# Fitting a helical minibinder to an ArsR-family regulator

This site poses a problem of mixed chemistry. Acidic side chains, which are costly to strip of water, lie beside nonpolar patches and exposed backbone groups, and a binder has to meet them all from one fold. The target is a bacterial transcriptional regulator of the ArsR family. The minibinder has 71 residues and presents two helices to it.

Target sequence: MLNMKQATEHNRTNPAESPGDLMEEKKVSASAQLLSMEILEQAAECLRTLAHPHRLRIVQILLDHEESVGELARACELPSHMVSEHLRLLKDRGFLESRRDGRKVFYSIAEPALASIMHCIEERFGSSQQSPTPHQ

Starting binder sequence: MSEAEKRRAIRRIRKEYIRLVRRYKRKFKEFARKNKGNGGLVAAYRSQYLLLMKYLRRGFIERVREVRAAP

All structures and binding outcomes here are computed predictions, and none has been measured. Each mutant is made from the best design so far, called the template, and is compared with it.

## The acidic edge beside helix 2

R58K shortens a basic side chain on binder helix 2, where arginine forms salt bridges with target D64 and E122. Under R58K, the interface is predicted to become neither stronger nor weaker. The lysine finds no lasting partner, which suggests that these salt bridges bring little net gain, as is common for ion pairs near water. The starting design remains the template.

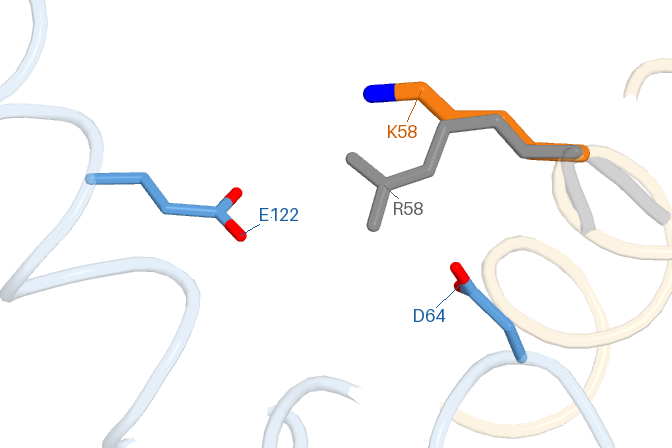
R58K beside target D64 and E122, with the old side chain in gray, the new one in orange and target residues in blue. Each close-up shows one of several predicted models, with close polar atoms joined by dashes; the text counts only contacts that most of the models share.

## Around the target's proline

Q48S replaces a helix 2 glutamine that rests against target P112 and A113. After Q48S, the binder is expected to hold the target more tightly than the template does. Serine keeps the contact with P112 and adds a hydrogen bond to target S116. A short side chain has little freedom to lose on binding, which may make this bond economical. Q48S is carried forward.

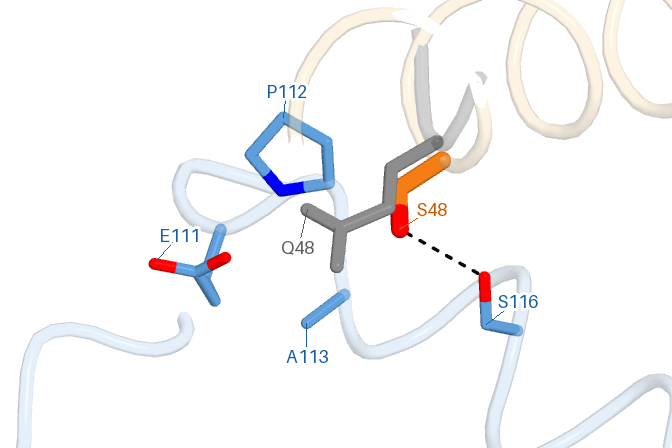
Q48S with target E111, P112, A113 and S116.

E16S/Y24H changes binder helix 1. E16 hydrogen-bonds to the backbone of target E66, but lies close to that residue's negative charge. Y24 leans on target I109 and hydrogen-bonds to its backbone. What follows for predicted binding is enhancement. S16 hydrogen-bonds to E66, while H24 retains the backbone bond and settles against target A110. Relief of charge repulsion is a plausible reason, although the two effects cannot be separated. Both substitutions join Q48S in the template.

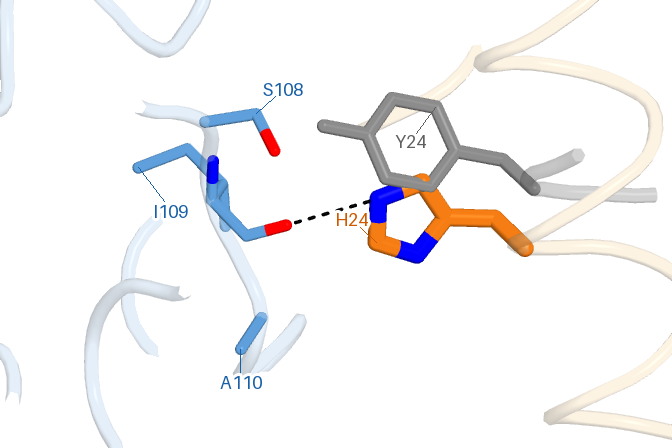
Y24H with target S108, I109 and A110.

## Helix 2 against the target's helices and loops

F60K/R63I alters binder F60, which only grazes target D64, and binder R63, which lies against target H65. With this pair, predicted binding weakens. K60 and I63 make much the same contacts, and binder K27 gains a hydrogen bond to the backbone of target A110. The contacts do not explain the loss, and the pair is dropped.

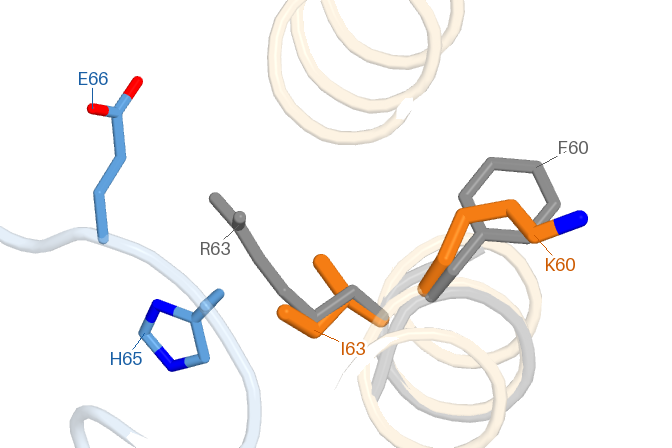
F60K/R63I with target H65 and E66.

Y55W enlarges an aromatic residue on helix 2. The tyrosine nestles among target L63, A115 and E122, and hydrogen-bonds to E122 and the backbone of target H119. With Y55W, the modelled complex seems more loosely bound. Tryptophan touches target L63, M118 and E122, but lacks the hydrogen bonds and the A115 contact. A larger ring apparently cannot reproduce the fit of the phenol, and Y55 stays.

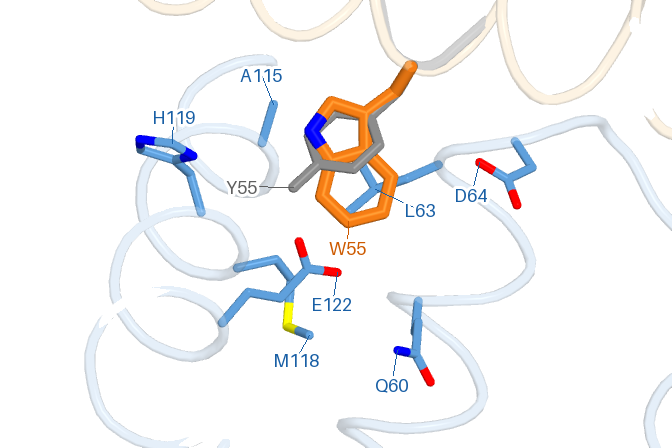
Y55W among target L63, A115, M118, H119 and E122.

L51V/Y55D puts a carboxylate in place of that tyrosine and shortens binder L51, which covers target A115 and H119. Under these substitutions, the interface is predicted to become far weaker. No reliable bound arrangement emerges, so new contacts cannot be assigned. Lost nonpolar surface and an acid placed near target E122 could both contribute. The template is unchanged.

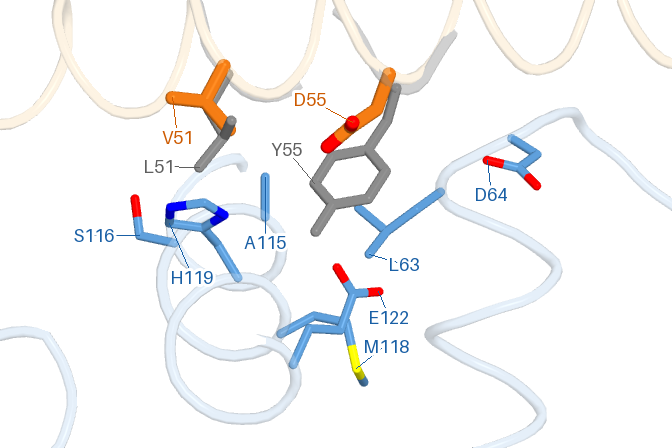
L51V/Y55D overlaid on the template's pose, with target L63, A115, S116, H119 and E122.

H24D/Y55F removes the hydroxyl of binder Y55 and replaces the histidine that meets target I109 and A110. After this change, the binder is expected to hold on more loosely than the template does. F55 still fits against target L63, A115, M118, H119 and E122, but without hydrogen bonds, and D24 hardly reaches I109. Binder R23 picks up a bond to the I109 backbone. The polar contacts lost at either substituted position may be responsible, and neither substitution is kept.

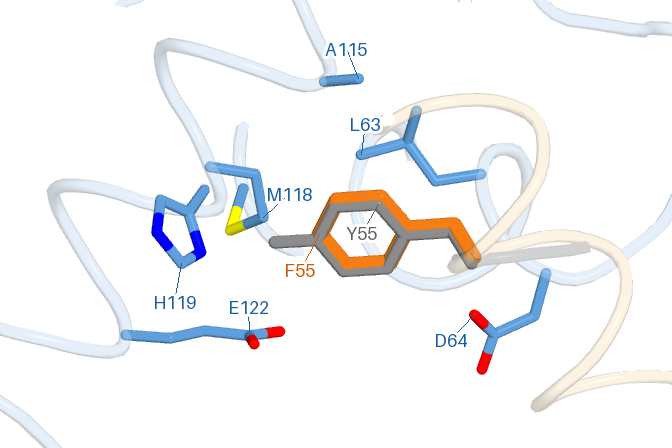
Y55F with target L63, A115, M118, H119 and E122, with the template overlaid on the mutant's pose.

L52M exchanges a helix 2 leucine that sits against target I109 and P112. The computed result is no net effect on binding. Methionine reaches the same partners. Elsewhere, binder H24 loses its contact with target A110, and binder R23 approaches the like charge of target R99. Position 52 seems to accept either nonpolar chain, and the template retains leucine.

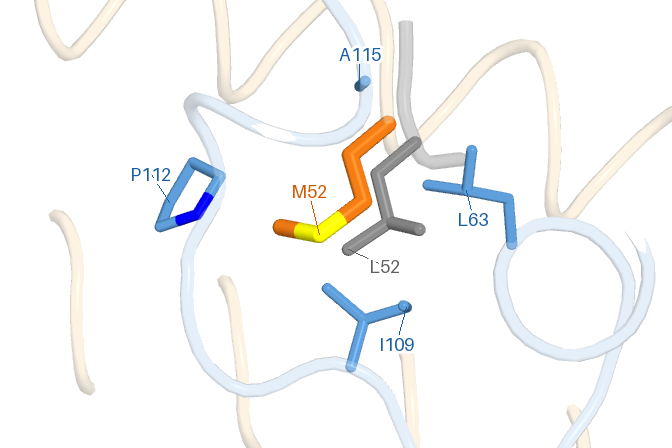
L52M with target L63, I109, P112 and A115.

## Facing target D64, H65 and E66

G59R introduces a long, positive side chain on helix 2, where glycine makes only glancing contact with target D64. With G59R, predicted binding weakens sharply, and the binder has no dependable placement on the target. Although an arginine near an aspartate looks attractive, there is probably too little room here. Glycine may be what lets the helix approach so closely, and it stays.

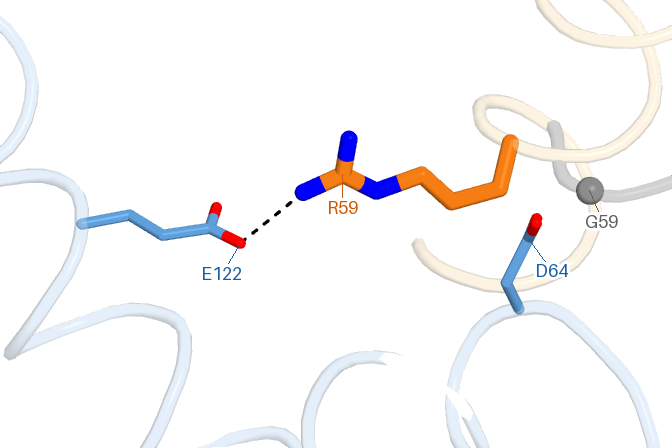
G59R with target D64 and E122.

S16R/G59K puts lysine at the same position and replaces the binder serine that hydrogen-bonds to target E66. With this pair, the modelled complex seems far more loosely bound, and its geometry is uncertain. Crowding at position 59 would again account for the result, so little can be concluded about R16 itself. The pair is set aside.

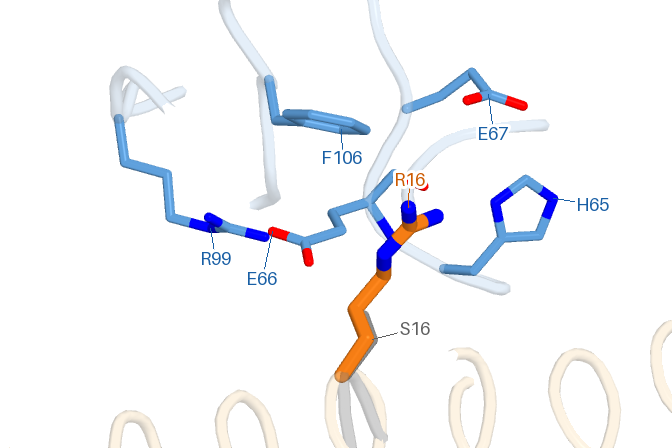
S16R overlaid on the template's pose, with target H65, E66, E67, R99 and F106.

Y49G/R63K removes a helix 2 ring that just brushes target P112 and shortens the basic residue lying against target H65. Under these substitutions, the interface is predicted to become weaker. Contacts at both positions change little, while binder R23 gains a bond to the backbone of target I109 and binder H24 slips off target A110. Glycine may destabilize the helix, but this mutant alone cannot assign the loss. Neither substitution is adopted.

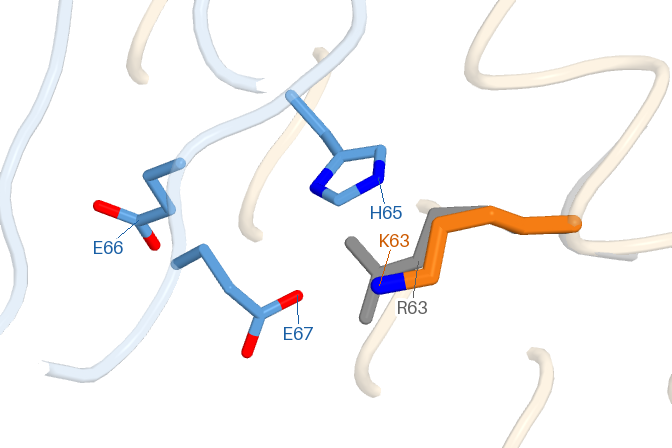
The R63K substitution of Y49G/R63K, with target H65, E66 and E67.

L20A/Y55I trims the helix 1 leucine that lies across target H65 and E66, and replaces the tyrosine bonded to target H119 and E122. After this change, the binder is expected to hold on far more loosely than the template does. A20 has no persistent contact, and I55 reaches only target L63 and A115. Binder L52 also leaves target I109, although binder R23 gains a bond to that residue's backbone. Thinning the packing on both helices probably explains the large loss. The template stands.

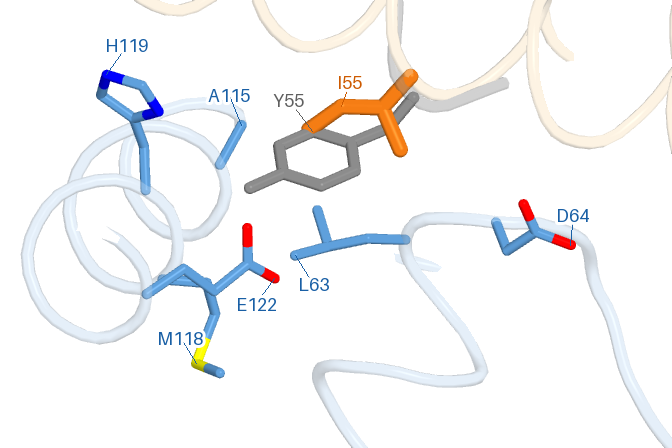
Y55I with target L63, A115, M118, H119 and E122.

K27H/R63E replaces two positive binder residues: K27, which forms a salt bridge from helix 1 to target E97, and R63, beside target H65. The predicted consequence for binding is impairment. H27 has no stable partner, E63 still touches H65, and binder R23 gains a bond to the backbone of target I109. Either the lost salt bridge or the added negative charge near an acidic surface could be the cause. The pair is not kept.

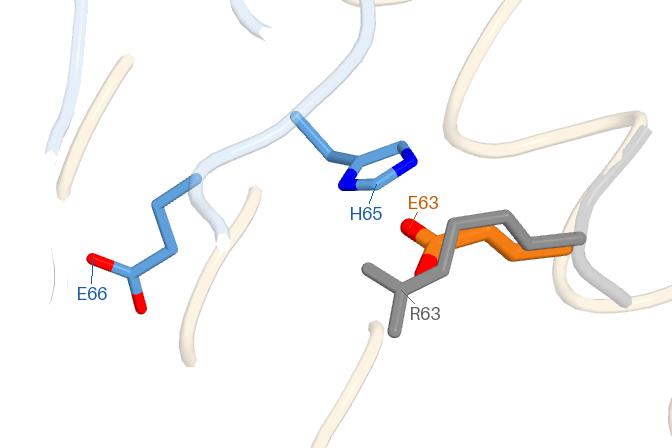
R63E with target H65 and E66.

R19Q/G59R combines arginine in place of the glycine near target D64 with a change on helix 1. Binder R19 pairs with target E66 while lying against the like-charged target R99. With these substitutions, predicted binding weakens greatly, and no trustworthy bound structure results. G59R alone suffices for such a loss, so the effect of R19Q is unresolved. The template keeps R19 and G59.

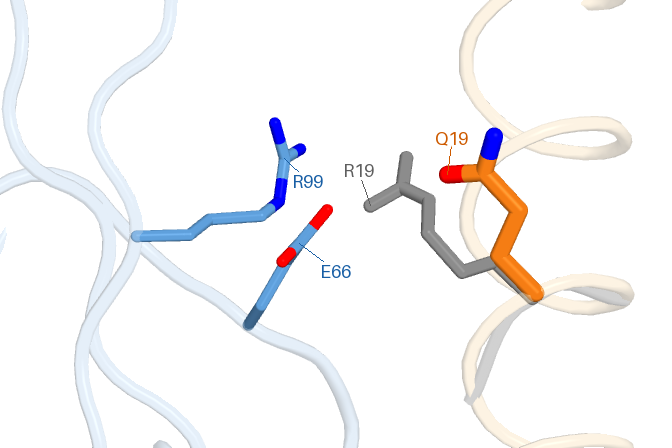
R19Q overlaid on the template's pose, with target E66 and R99.

R63K now appears alone, at the binder position that meets target H65. With R63K, the modelled complex seems about as tightly bound as before. Lysine preserves both the charge and the H65 contact. This points to Y49G as the likelier source of the loss in Y49G/R63K, even though binder Y49 scarcely meets the target. The template retains arginine.

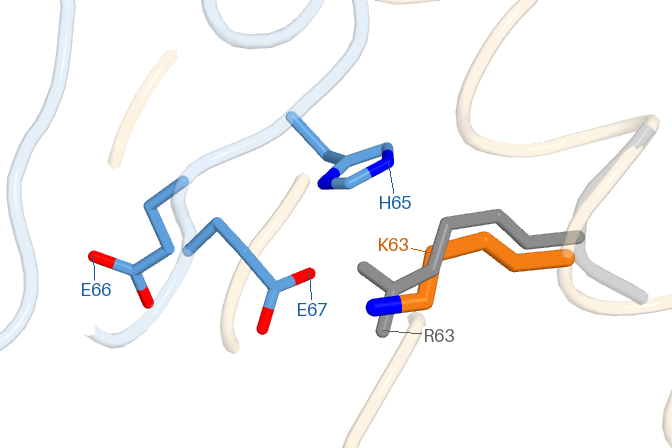
R63K alone, with target H65, E66 and E67.

R63Y offers target H65 a neutral aromatic neighbour in place of the arginine. Under R63Y, the interface is predicted to become weaker. Tyrosine still touches H65, but binder L20 no longer does, and binder L52 gains contact with target A115. Every residue tried at binder position 63 reaches H65, so the distinguishing feature may be positive charge near target D64 and E66. R63 stays.

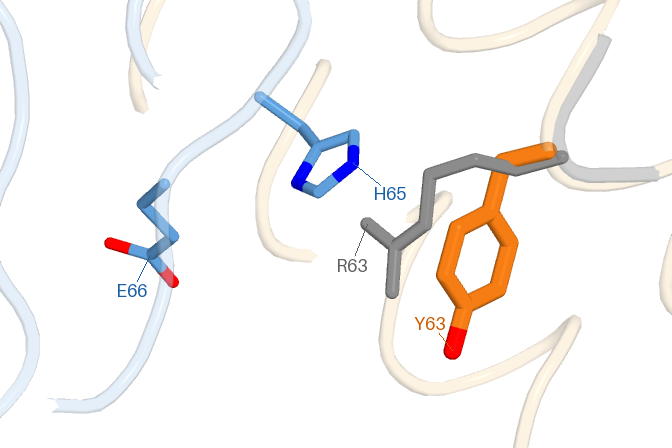
R63Y with target H65 and E66.

Y55A/G59N removes the binder ring that lies among target L63, A115 and E122, and adds a small amide near target D64. After this change, the binder is expected to hold on much more loosely than the template does. Its position on the target cannot be established. A cavity at position 55, crowding at position 59 or both could be responsible, and the template is unchanged.

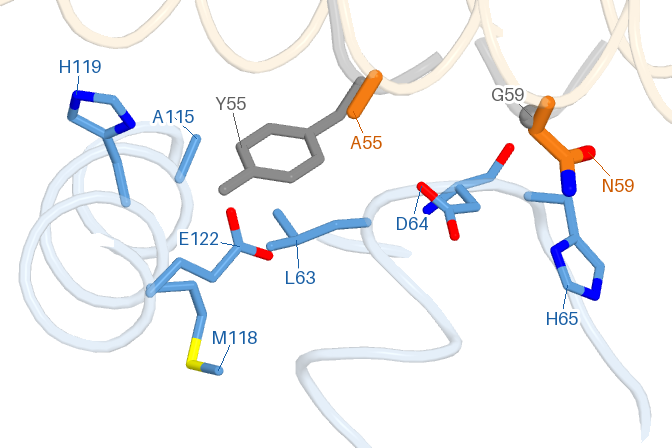
Y55A/G59N with target L63, D64, A115, H119 and E122.

## Helix 1 across the target's strands

R23K/K27R swaps two basic residues a turn apart on binder helix 1. Each forms a salt bridge with target E97, and R23 also rests against E97 and hydrogen-bonds to target S108. What follows for computed binding is enhancement. K23 and R27 preserve the salt bridges, and K23 keeps the bond to S108. The exchanged lengths may suit the geometry better, but the contacts reveal no clear cause, and neither substitution can be credited alone. Both enter the template.

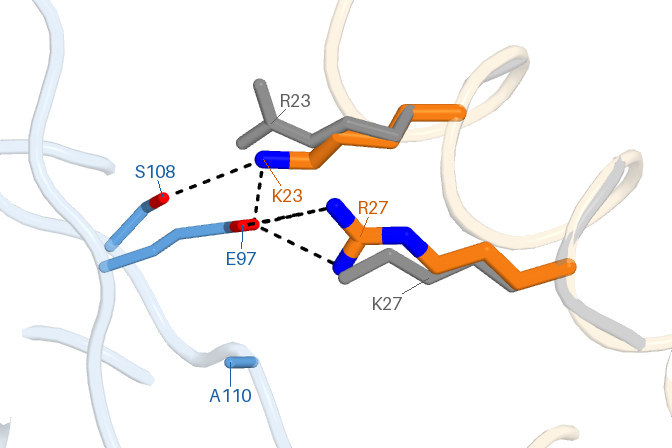
R23K/K27R with target E97, S108 and A110, with the preceding template overlaid on the mutant's pose.

## The whole interface

The best design of the series carries E16S/R23K/Y24H/K27R/Q48S. It is predicted to bind far better than the starting design, and its interface is modelled with confidence.

Final binder sequence: MSEAEKRRAIRRIRKSYIRLVRKHKRRFKEFARKNKGNGGLVAAYRSSYLLLMKYLRRGFIERVREVRAAP

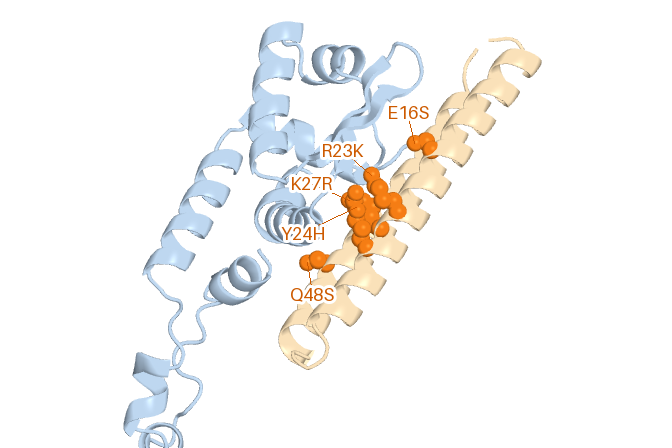
The final complex, with the target in pale blue, the binder in pale orange and side chains that differ from the start as orange spheres.

On binder helix 1, the predictions favor polar and basic residues matched to the target's strands and loops. K23 and R27 together engage target E97, while S16, R19 and the nonpolar L20 gather around target E66. A small neutral residue at position 16 is favored in combination with histidine at 24, which hydrogen-bonds to the backbone of target I109.

On binder helix 2, they favor serine at 48 to reach target S116, and nonpolar chains at 51 and 52 to cover the surface around target I109, P112 and A115. Tyrosine is preferred at 55, where it supplies both packing and hydrogen bonds, and glycine at 59. Arginine and lysine serve about equally at binder positions 58 and 63.

The predictions argue most strongly against a bulky side chain at binder position 59, and against combinations that strip the ring from position 55. They also disfavor tryptophan at 55 and tyrosine at 63. With less certainty, because the evidence comes from paired substitutions, they discourage glycine at 49 and new acidic residues facing this already acidic site.